Student: The target is putative uridine kinase C227.14 from Schizosaccharomyces pombe: MALQVDAPDVSSYDELYNRAVELLKHQQRVLIGLAGGPGSGKSTLCAILAKAWNERFGSEIVKIIPMDGFHYSLEELDRFDNPEKARALRGAEWTFDADLFYSLVRLMKKITDRELYAPSFDHAIGDPVVDDICVEPKNRILIFEGNYLLLNKPPWSDACKLYDIKAYLPVEHSVARARVAHRHLVSGLCATEEEAIERTDRNDMINLTFVEKNMVTPDIVLQQLRLKTVKTSSL

The starting nanobody, numbered sequentially: QWQLVESGGGLVQAGGSLRLSCTASGFTFSRYYMGWYRQTAGNEREWVAFITLGGKTTYADSVKGRFTISRDNAKNTVYLQMNSLKPEDTAVYYCAAVPYEGDYDYWGQGTPVTVSS

Folding the sequences together gives this model.
């Protein structure tokens, strides 16, 4: 007996998959820079794509490297000229260690025959964790995902020269605003809806606008993830 | 100005040990992977070992279990402890700040190691 459920429609992203697989015929590793502002849903999309593509390929060919791991630590932010401002505006471009990010993109592009490591971000601790993401030779498609991956400002723009594919996930501002404010409430960062909206407007929406105004031209503009109805054979 | 200075090489009998050092200056040492490479006459430089920012290590198969890379960020120094040396380990050993390996400006002068049979 089949039941109908909603599932992500990953077929919209077949162009991106096919470009990456075609490049793998000629090179060991393919780097995808996938940008989207706060509230774009880029992290969720990347997770869904990695799962689907790894299943389709039959191995863990895809590894995701979130830009979140490249935040300056809270200790590092405390050494800025205005630490209170740096903490309050964490998530702005200048609160990320862009030089370290560029260095690791270069490393991952150049060295494909051994294990390498990238930092992650631990939301429970609220800080980056050094060497937490292992990149192995079998991970032939690396998806770097984050707000500023396509920013037209060095060293972000230097990293763009190394991505084989530049992808951008646009989002309507009202959708982004609602998503980010909800996330602030659910995470406990904000106690009220009013506080969450105010924080979103003073930080996340400014960062979204900054990205939109200062990005290099992407190779592919992605659609927002859609659901489709599918039947299941076991439920 | 970036500078890498290797030391500790020399002549040693097969089965013996050496400890190489590489002292760095002119850059923020703690923000780079460090690596050791080696080269014999007429051949390309060969990767030997890497050490990450957080101290994780990776080795070429030919040296795994015999060589140990380590770093001391306070001294801007990376080490290669080489044990159970074989004549095949004879080479000039270089350190490098990764990912800038392969750019002449980021290599040291090297330290020669000779392993006699």
């Amino acid at each position: 007996m089949a039941l109908q459920v909603d599932a992500p429609d990953v077929s919209s992203y077949d162009e991106l998959y096919n470009r990456a697989v075609e490049l793998l015929k000629h090179q060991q590793r393919v780097l995808i820079g996938l940008a989207g502002g706060p509230g774009s849903g880029k992290s969720t999309l990347c997770a869904i794509l990695a799962k689907a593509w790894n299943e389709r390929f039959g191995s863990e060919i895809v590894k995701i490297i979130p830009m979140d791991g490249f935040h300056y630590s809270l200790e590092e932010l405390d050494r800025f000229d205005n630490p209170e401002k740096a903490r309050a505006l964490r998530g702005a471009e200048w609160t990320f260690d862009a030089d370290l990010f560029y260095s690791l993109v270069r490393l991952m592009k150049k060295i494909t025959d051994r294990e390498l490591y990238a930092p992650s971000f631990d939301h429970a601790i609220g800080d980056p964790v050094v060497d937490d993401i292992c990149v192995e030779p079998k991970n032939r498609i690396l998806i770097f995902e984050g707000n500023y991956l396509l920013l037209n400002k060095p060293p972000w723009s230097d990293a763009c020269k190394l991505y084989d594919i530049k992808a951008y996930l646009p989002v309507e501002h009202s959708v982004a605003r609602a998503r980010v404010a909800h996330r602030h409430l659910v995470s406990g960062l904000c106690a009220t809806e009013e506080e969450a909206i105010e924080r979103t407007d003073r930080n996340d929406m400014i960062n979204l606008t900054f990205v939109e105004k200062n990005m290099v031209t992407p190779d592919i503009v992605l659609q927002q993830l859609r659901l489709k109805t599918v039947k299941t054979s076991s439920l | 100005q970036w500078q890498l200075v290797e030391s500790g090489g020399g002549l040693v009998q097969a089965g013996g040990s050496l400890r190489l050092s590489c002292t760095a200056s002119g850059f923020t040492f703690s923000r780079y992977y460090m690596g050791w490479y080696r080269q014999t006459a007429g051949n390309e430089r060969e990767w030997v070992a890497f050490i990450t920012l957080g101290g994780k290590t990776t080795y070429a198969d030919s040296v795994k279990g015999r060589f140990t890379i380590s770093r001391d960020n306070a001294k801007n120094t990376v080490y290669l402890q080489m044990n159970s040396l074989k004549p095949e380990d004879t080479a000039v050993y270089y350190c490098a700040a990764v990912p800038y390996e392969g750019d002449y400006d980021y290599w040291g002068q090297g330290t020669p190691v000779t392993v006699s049979s």

Tutor: Every structure and binding outcome here is computed rather than measured.

Student: Is F50W with L53W an upgrade over the starting baseline?

Tutor: No, it's a predicted downgrade. In the binder's CDR2, Trp50 keeps target Ile111 and Arg114 and adds Leu116, while Trp53 reaches beyond target Leu100 to Pro119 and Val130. The extra contacts don't explain the loss.

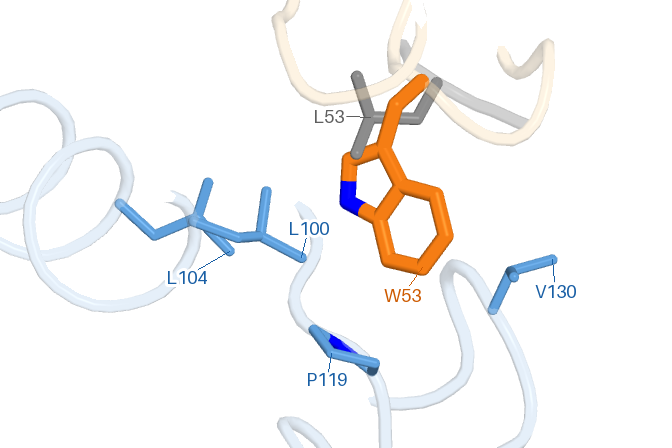
L53W, with the old side chain gray, the new orange, and target Leu100, Leu104, Pro119 and Val130 blue. The close-ups each come from a single predicted structure, whose polar contacts are dashed; the text follows the consensus of the predictions, so the two can differ.

Student: Is the interaction likely to be reinforced by Y33F?

Tutor: No, likely undermined severely. Binder Tyr33, in CDR1, rests against target Leu104 and Leu107 and hydrogen-bonds to the Tyr117 backbone. Without its hydroxyl, the binder has no reliable placement, suggesting that bond helps anchor it.

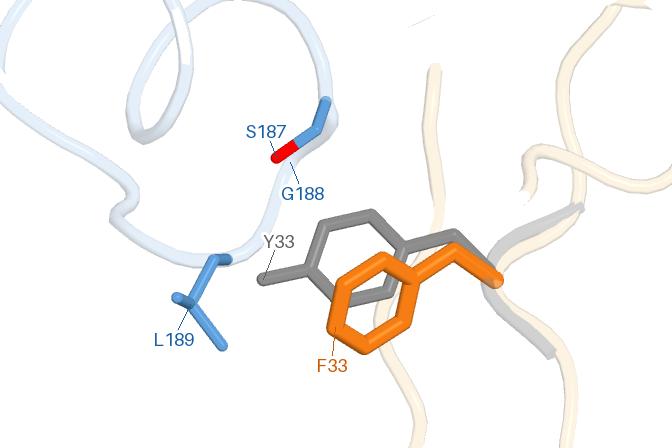
Y33F, with the old binder laid onto the new pose, near target Ser187, Gly188 and Leu189.

Student: Following L53W and V98I, how does the binder compare with the baseline?

Tutor: It is predicted to bind worse. Binder Leu53 meets target Leu100, and CDR3's Val98 meets target Leu107. With both enlarged, the pose becomes uncertain, and neither substitution can be blamed alone.

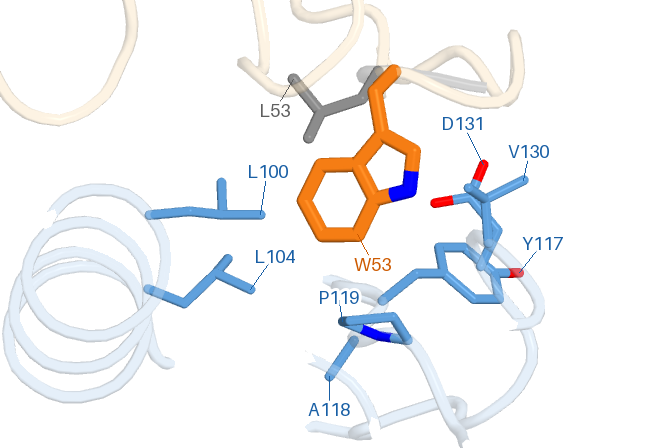
L53W near target Leu100, Leu104, Pro119 and Val130.

Student: Estimate whether S30R improves, impairs or maintains binding.

Tutor: It likely improves it slightly. Binder Ser30 has no lasting partner, whereas the long, positive arginine forms salt bridges from CDR1 to target Glu76 and Asp97, a plausible source of the gain. This becomes the baseline.

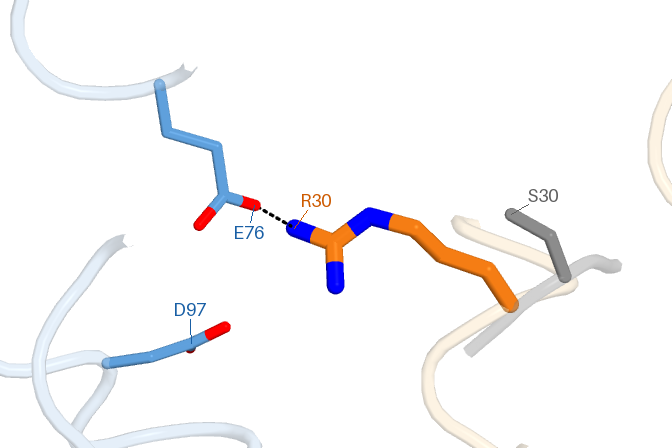
S30R with target Glu76 and Asp97.

Student: Tell me whether the design with Y33F, T52L, L53H and G102S gains or loses affinity.

Tutor: It is predicted to lose a great deal, and its pose is unreliable. Binder Tyr33 and Thr52 give up the hydroxyls that bond to the target's Tyr117 backbone and Asp131. Binder Leu53 offers only glancing contacts beforehand, and Gly102 nothing steady. Y33F is suspect, given its effect alone.

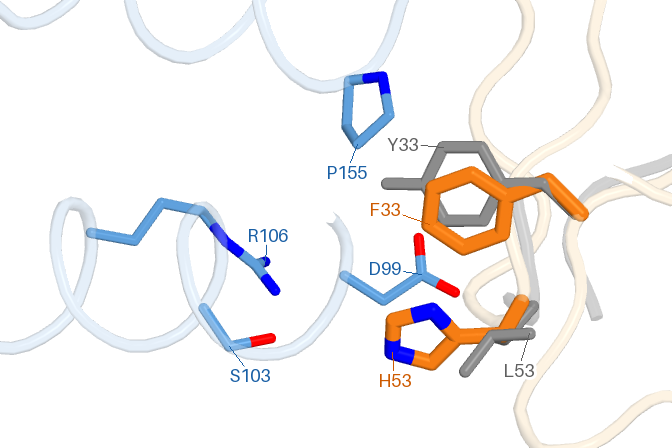
Y33F and L53H, with the old binder laid onto the new pose, near target Asp99, Ser103 and Arg106.

Student: Is combining F50Y, L53V, E101W and G102Q an upgrade?

Tutor: No, it's a predicted sideways move, so the baseline stays. Binder Tyr50 preserves the packing on target Ile111 and Arg114 and adds a hydrogen bond to Arg114. Binder position 53 remains loosely engaged, while 101 and 102, previously free, merely graze target Ile111 and Lys110.

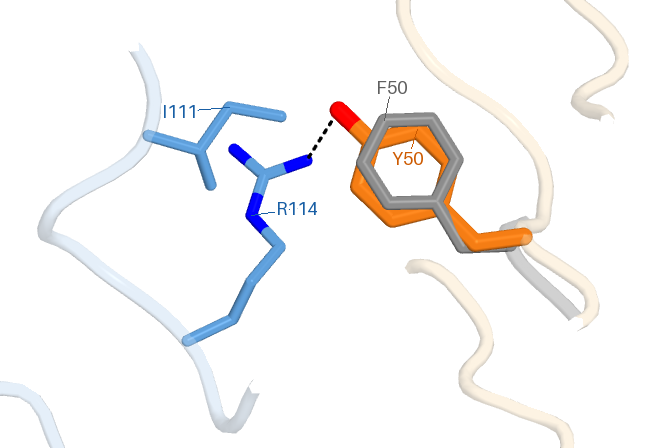
F50Y with target Ile111 and Arg114.

Student: Are R30S, L53W and D103E likely to reinforce the interaction?

Tutor: No, they likely undermine it. Binder Trp53 packs more fully than leucine, against target Leu100, Leu104 and Pro119, and binder position 103 stays unengaged. Losing binder Arg30's salt bridges may outweigh that packing, although neighboring Arg31 picks up target Glu76.

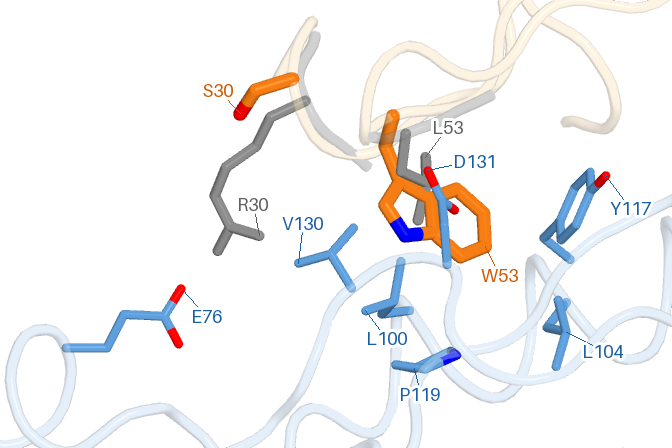
L53W and R30S with target Glu76, Leu100, Leu104 and Pro119.

Student: Following R30S, L53W, T58I, V98I and E101P, how does binding compare?

Tutor: This design is predicted to bind better and becomes the baseline. The first two substitutions again trade salt bridges for packing. In CDR2, Ile58 settles against target Glu115 and Tyr117, where threonine only brushes Arg114 and Glu115. Binder Ile98 touches target Leu107 more lightly than valine and grazes Ile111, while binder position 101 stays free. Ile58's larger nonpolar surface may help, but its share isn't isolated.

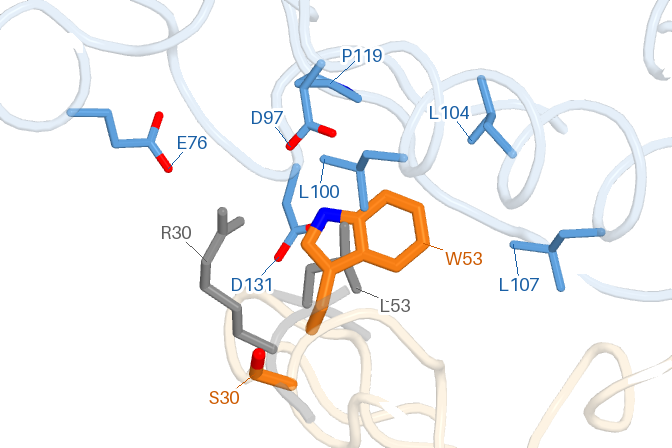
L53W and R30S with target Glu76, Asp97, Leu100, Leu104 and Pro119.

Student: Would you estimate that F50W with Y100E improves, impairs or maintains binding?

Tutor: It likely impairs it slightly. Binder Tyr100 only skims target Arg106 and Lys110, whereas glutamate forms a salt bridge to Lys110 and bonds through its backbone to Arg106. That looks favorable, so the cost may lie with binder Trp50, which adds bulk without new partners.

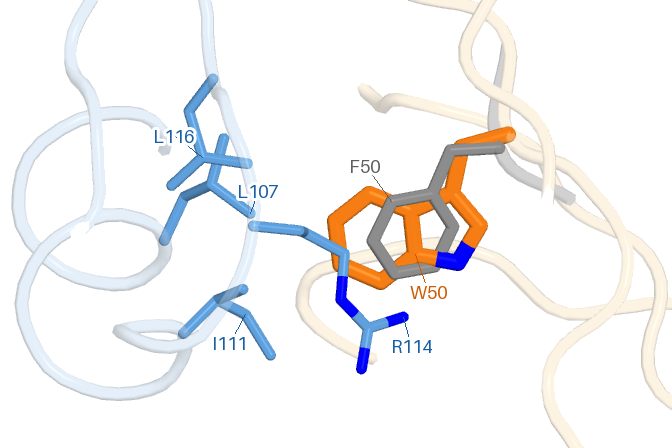
F50W with target Ile111, Arg114 and Leu116.

Student: Does the design with S30R, Y33W, W53L and Y100E gain or lose affinity?

Tutor: It gains predicted affinity and becomes the baseline. Binder Glu100 again engages target Arg106 and Lys110. Binder Trp33 trades the bond to target Tyr117 for packing against it. Binder Leu53 retains only a light touch on target Leu100, and binder Arg30 finds no steady partner. The new charge pair may contribute, though the substitutions can't be separated.

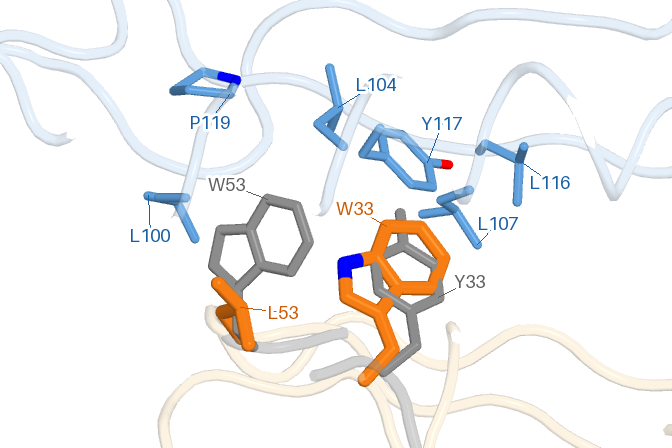
Y33W and W53L with target Leu100, Leu107, Leu116 and Tyr117.

Student: Is W33Y with G35S an upgrade?

Tutor: Yes, it's a predicted upgrade, and both carry forward. Binder Tyr33 keeps target Leu107 and Leu116 and restores the Tyr117 backbone bond, while binder Arg30 regains its salt bridges. Tyrosine may seat CDR1 better, though binder Ser35, with no steady contact, could act indirectly.

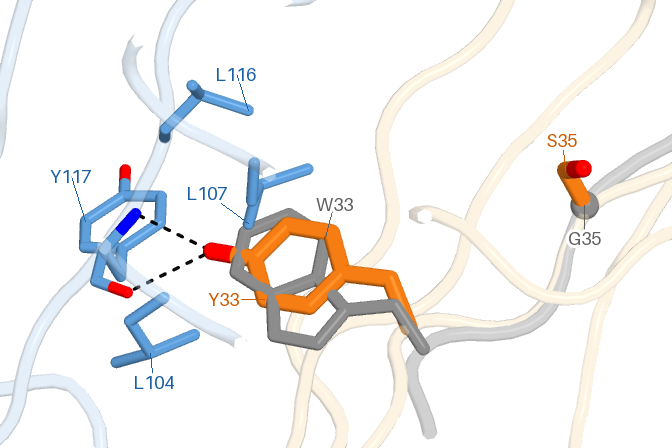
W33Y and G35S with target Leu107, Leu116 and Tyr117.

Student: Is the interaction likely to be reinforced by Y104F?

Tutor: No, likely left as is, and the baseline stands. Neither ring at this CDR3 position holds onto the target, so the hydroxyl appears dispensable.

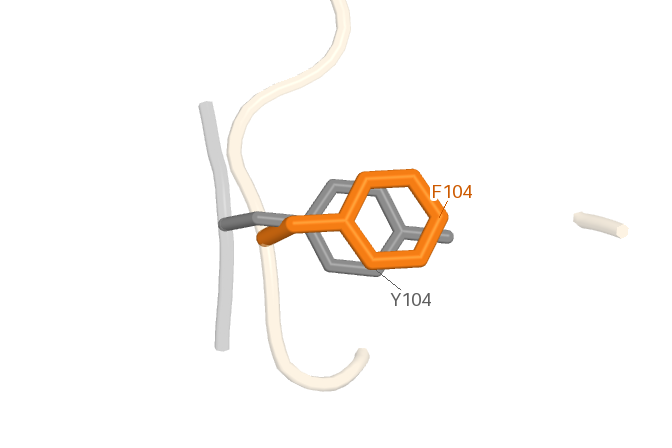
Y104F, with no target residue close enough to draw.

Student: Following Y106S, how does the binder compare?

Tutor: It is expected to bind comparably, so the substitution is dropped. This CDR3 position lacks a steady partner either way. Binder Gly102 gains a backbone hydrogen bond to target Arg106, without evident benefit.

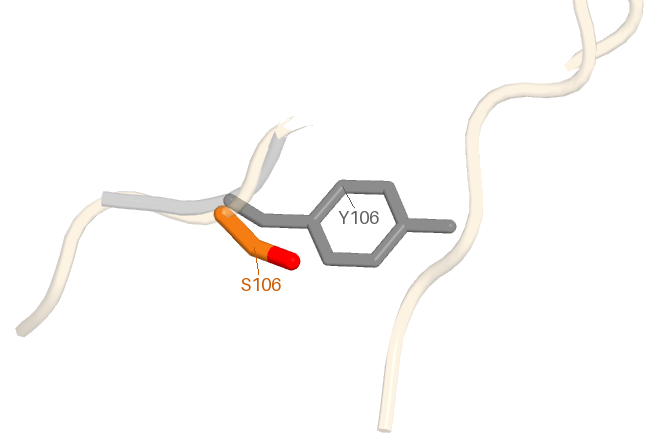
Y106S, with no target residue near enough to show.

Student: Estimate whether Y33M with F50Y improves, impairs or maintains binding.

Tutor: It likely maintains it, and the baseline holds. Binder Met33 keeps target Leu107 but loses Leu116 and the Tyr117 bond, and binder Arg30's salt bridges disappear. Binder Tyr50 adds a bond to the target's Glu115 backbone, which, with new packing elsewhere, may compensate.

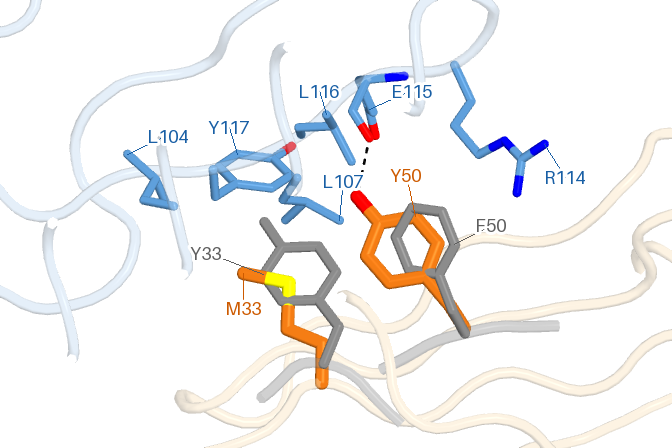
F50Y and Y33M with target Leu107, Arg114, Glu115 and Tyr117.

Student: Tell me whether T40A with I58Q gains or loses affinity.

Tutor: Neither; predicted affinity is about unchanged, and the pair isn't kept. Framework position 40 stays off the interface. Binder Gln58 replaces packing on target Glu115 with a hydrogen bond to its backbone, apparently an even exchange.

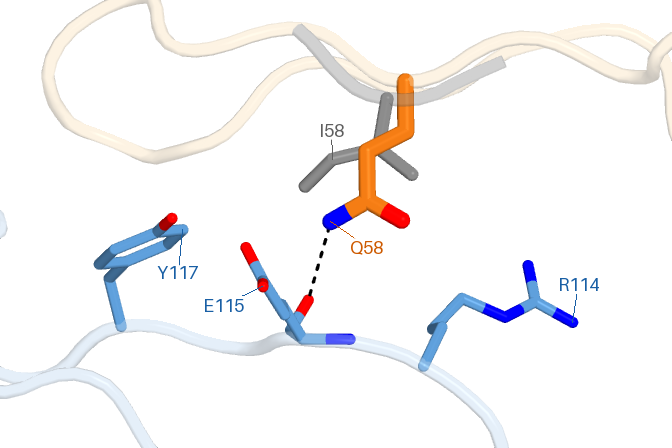
I58Q with target Arg114, Glu115 and Tyr117.

Student: Which design is best overall?

Tutor: The one carrying S30R, G35S, T58I, V98I, Y100E and E101P, which has a confidently modelled interface and is predicted to bind far better than the start: QWQLVESGGGLVQAGGSLRLSCTASGFTFRRYYMSWYRQTAGNEREWVAFITLGGKTIYADSVKGRFTISRDNAKNTVYLQMNSLKPEDTAVYYCAAIPEPGDYDYWGQGTPVTVSS

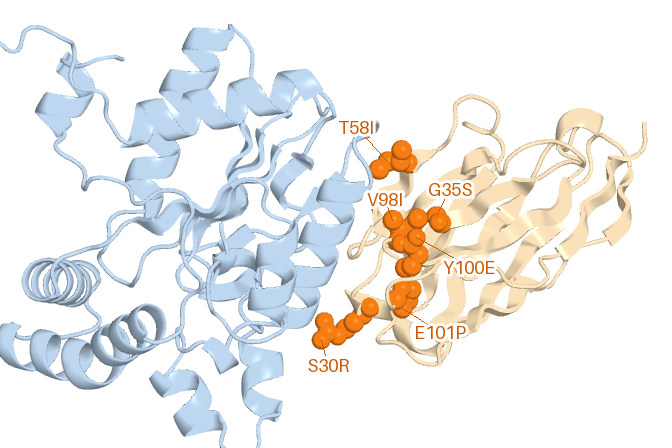
The final complex, with the target pale blue, the binder pale orange and side chains that differ from the start as orange spheres.

Student: What does this target want from a binder?

Tutor: The predictions favor a nonpolar center flanked by complementary charges. At the center, binder Tyr33 covers target Leu107 and Leu116 and bonds to the Tyr117 backbone. Binder Leu53, Ile98 and Pro99 lie along the target helix bearing Leu104 and Leu107, and binder aromatics Trp47 and Phe50 rest against target Arg114. In CDR2, Thr52's hydroxyl and Gly54's backbone bond to target Asp131, Lys56 lies against target Tyr117, and either isoleucine or glutamine at 58 meets target Glu115.

For the charges, they favor binder arginines at 30 and 31 facing target Glu76, Asp97 and Asp99, and binder glutamate at 100 facing target Lys110.

They most clearly disfavor phenylalanine at binder position 33, although tryptophan and methionine are tolerated there alongside other substitutions. Extra bulk in CDR2 also deserves caution: Trp50 appears only in designs predicted to bind worse, and Trp53 mostly does, despite touching more of the target.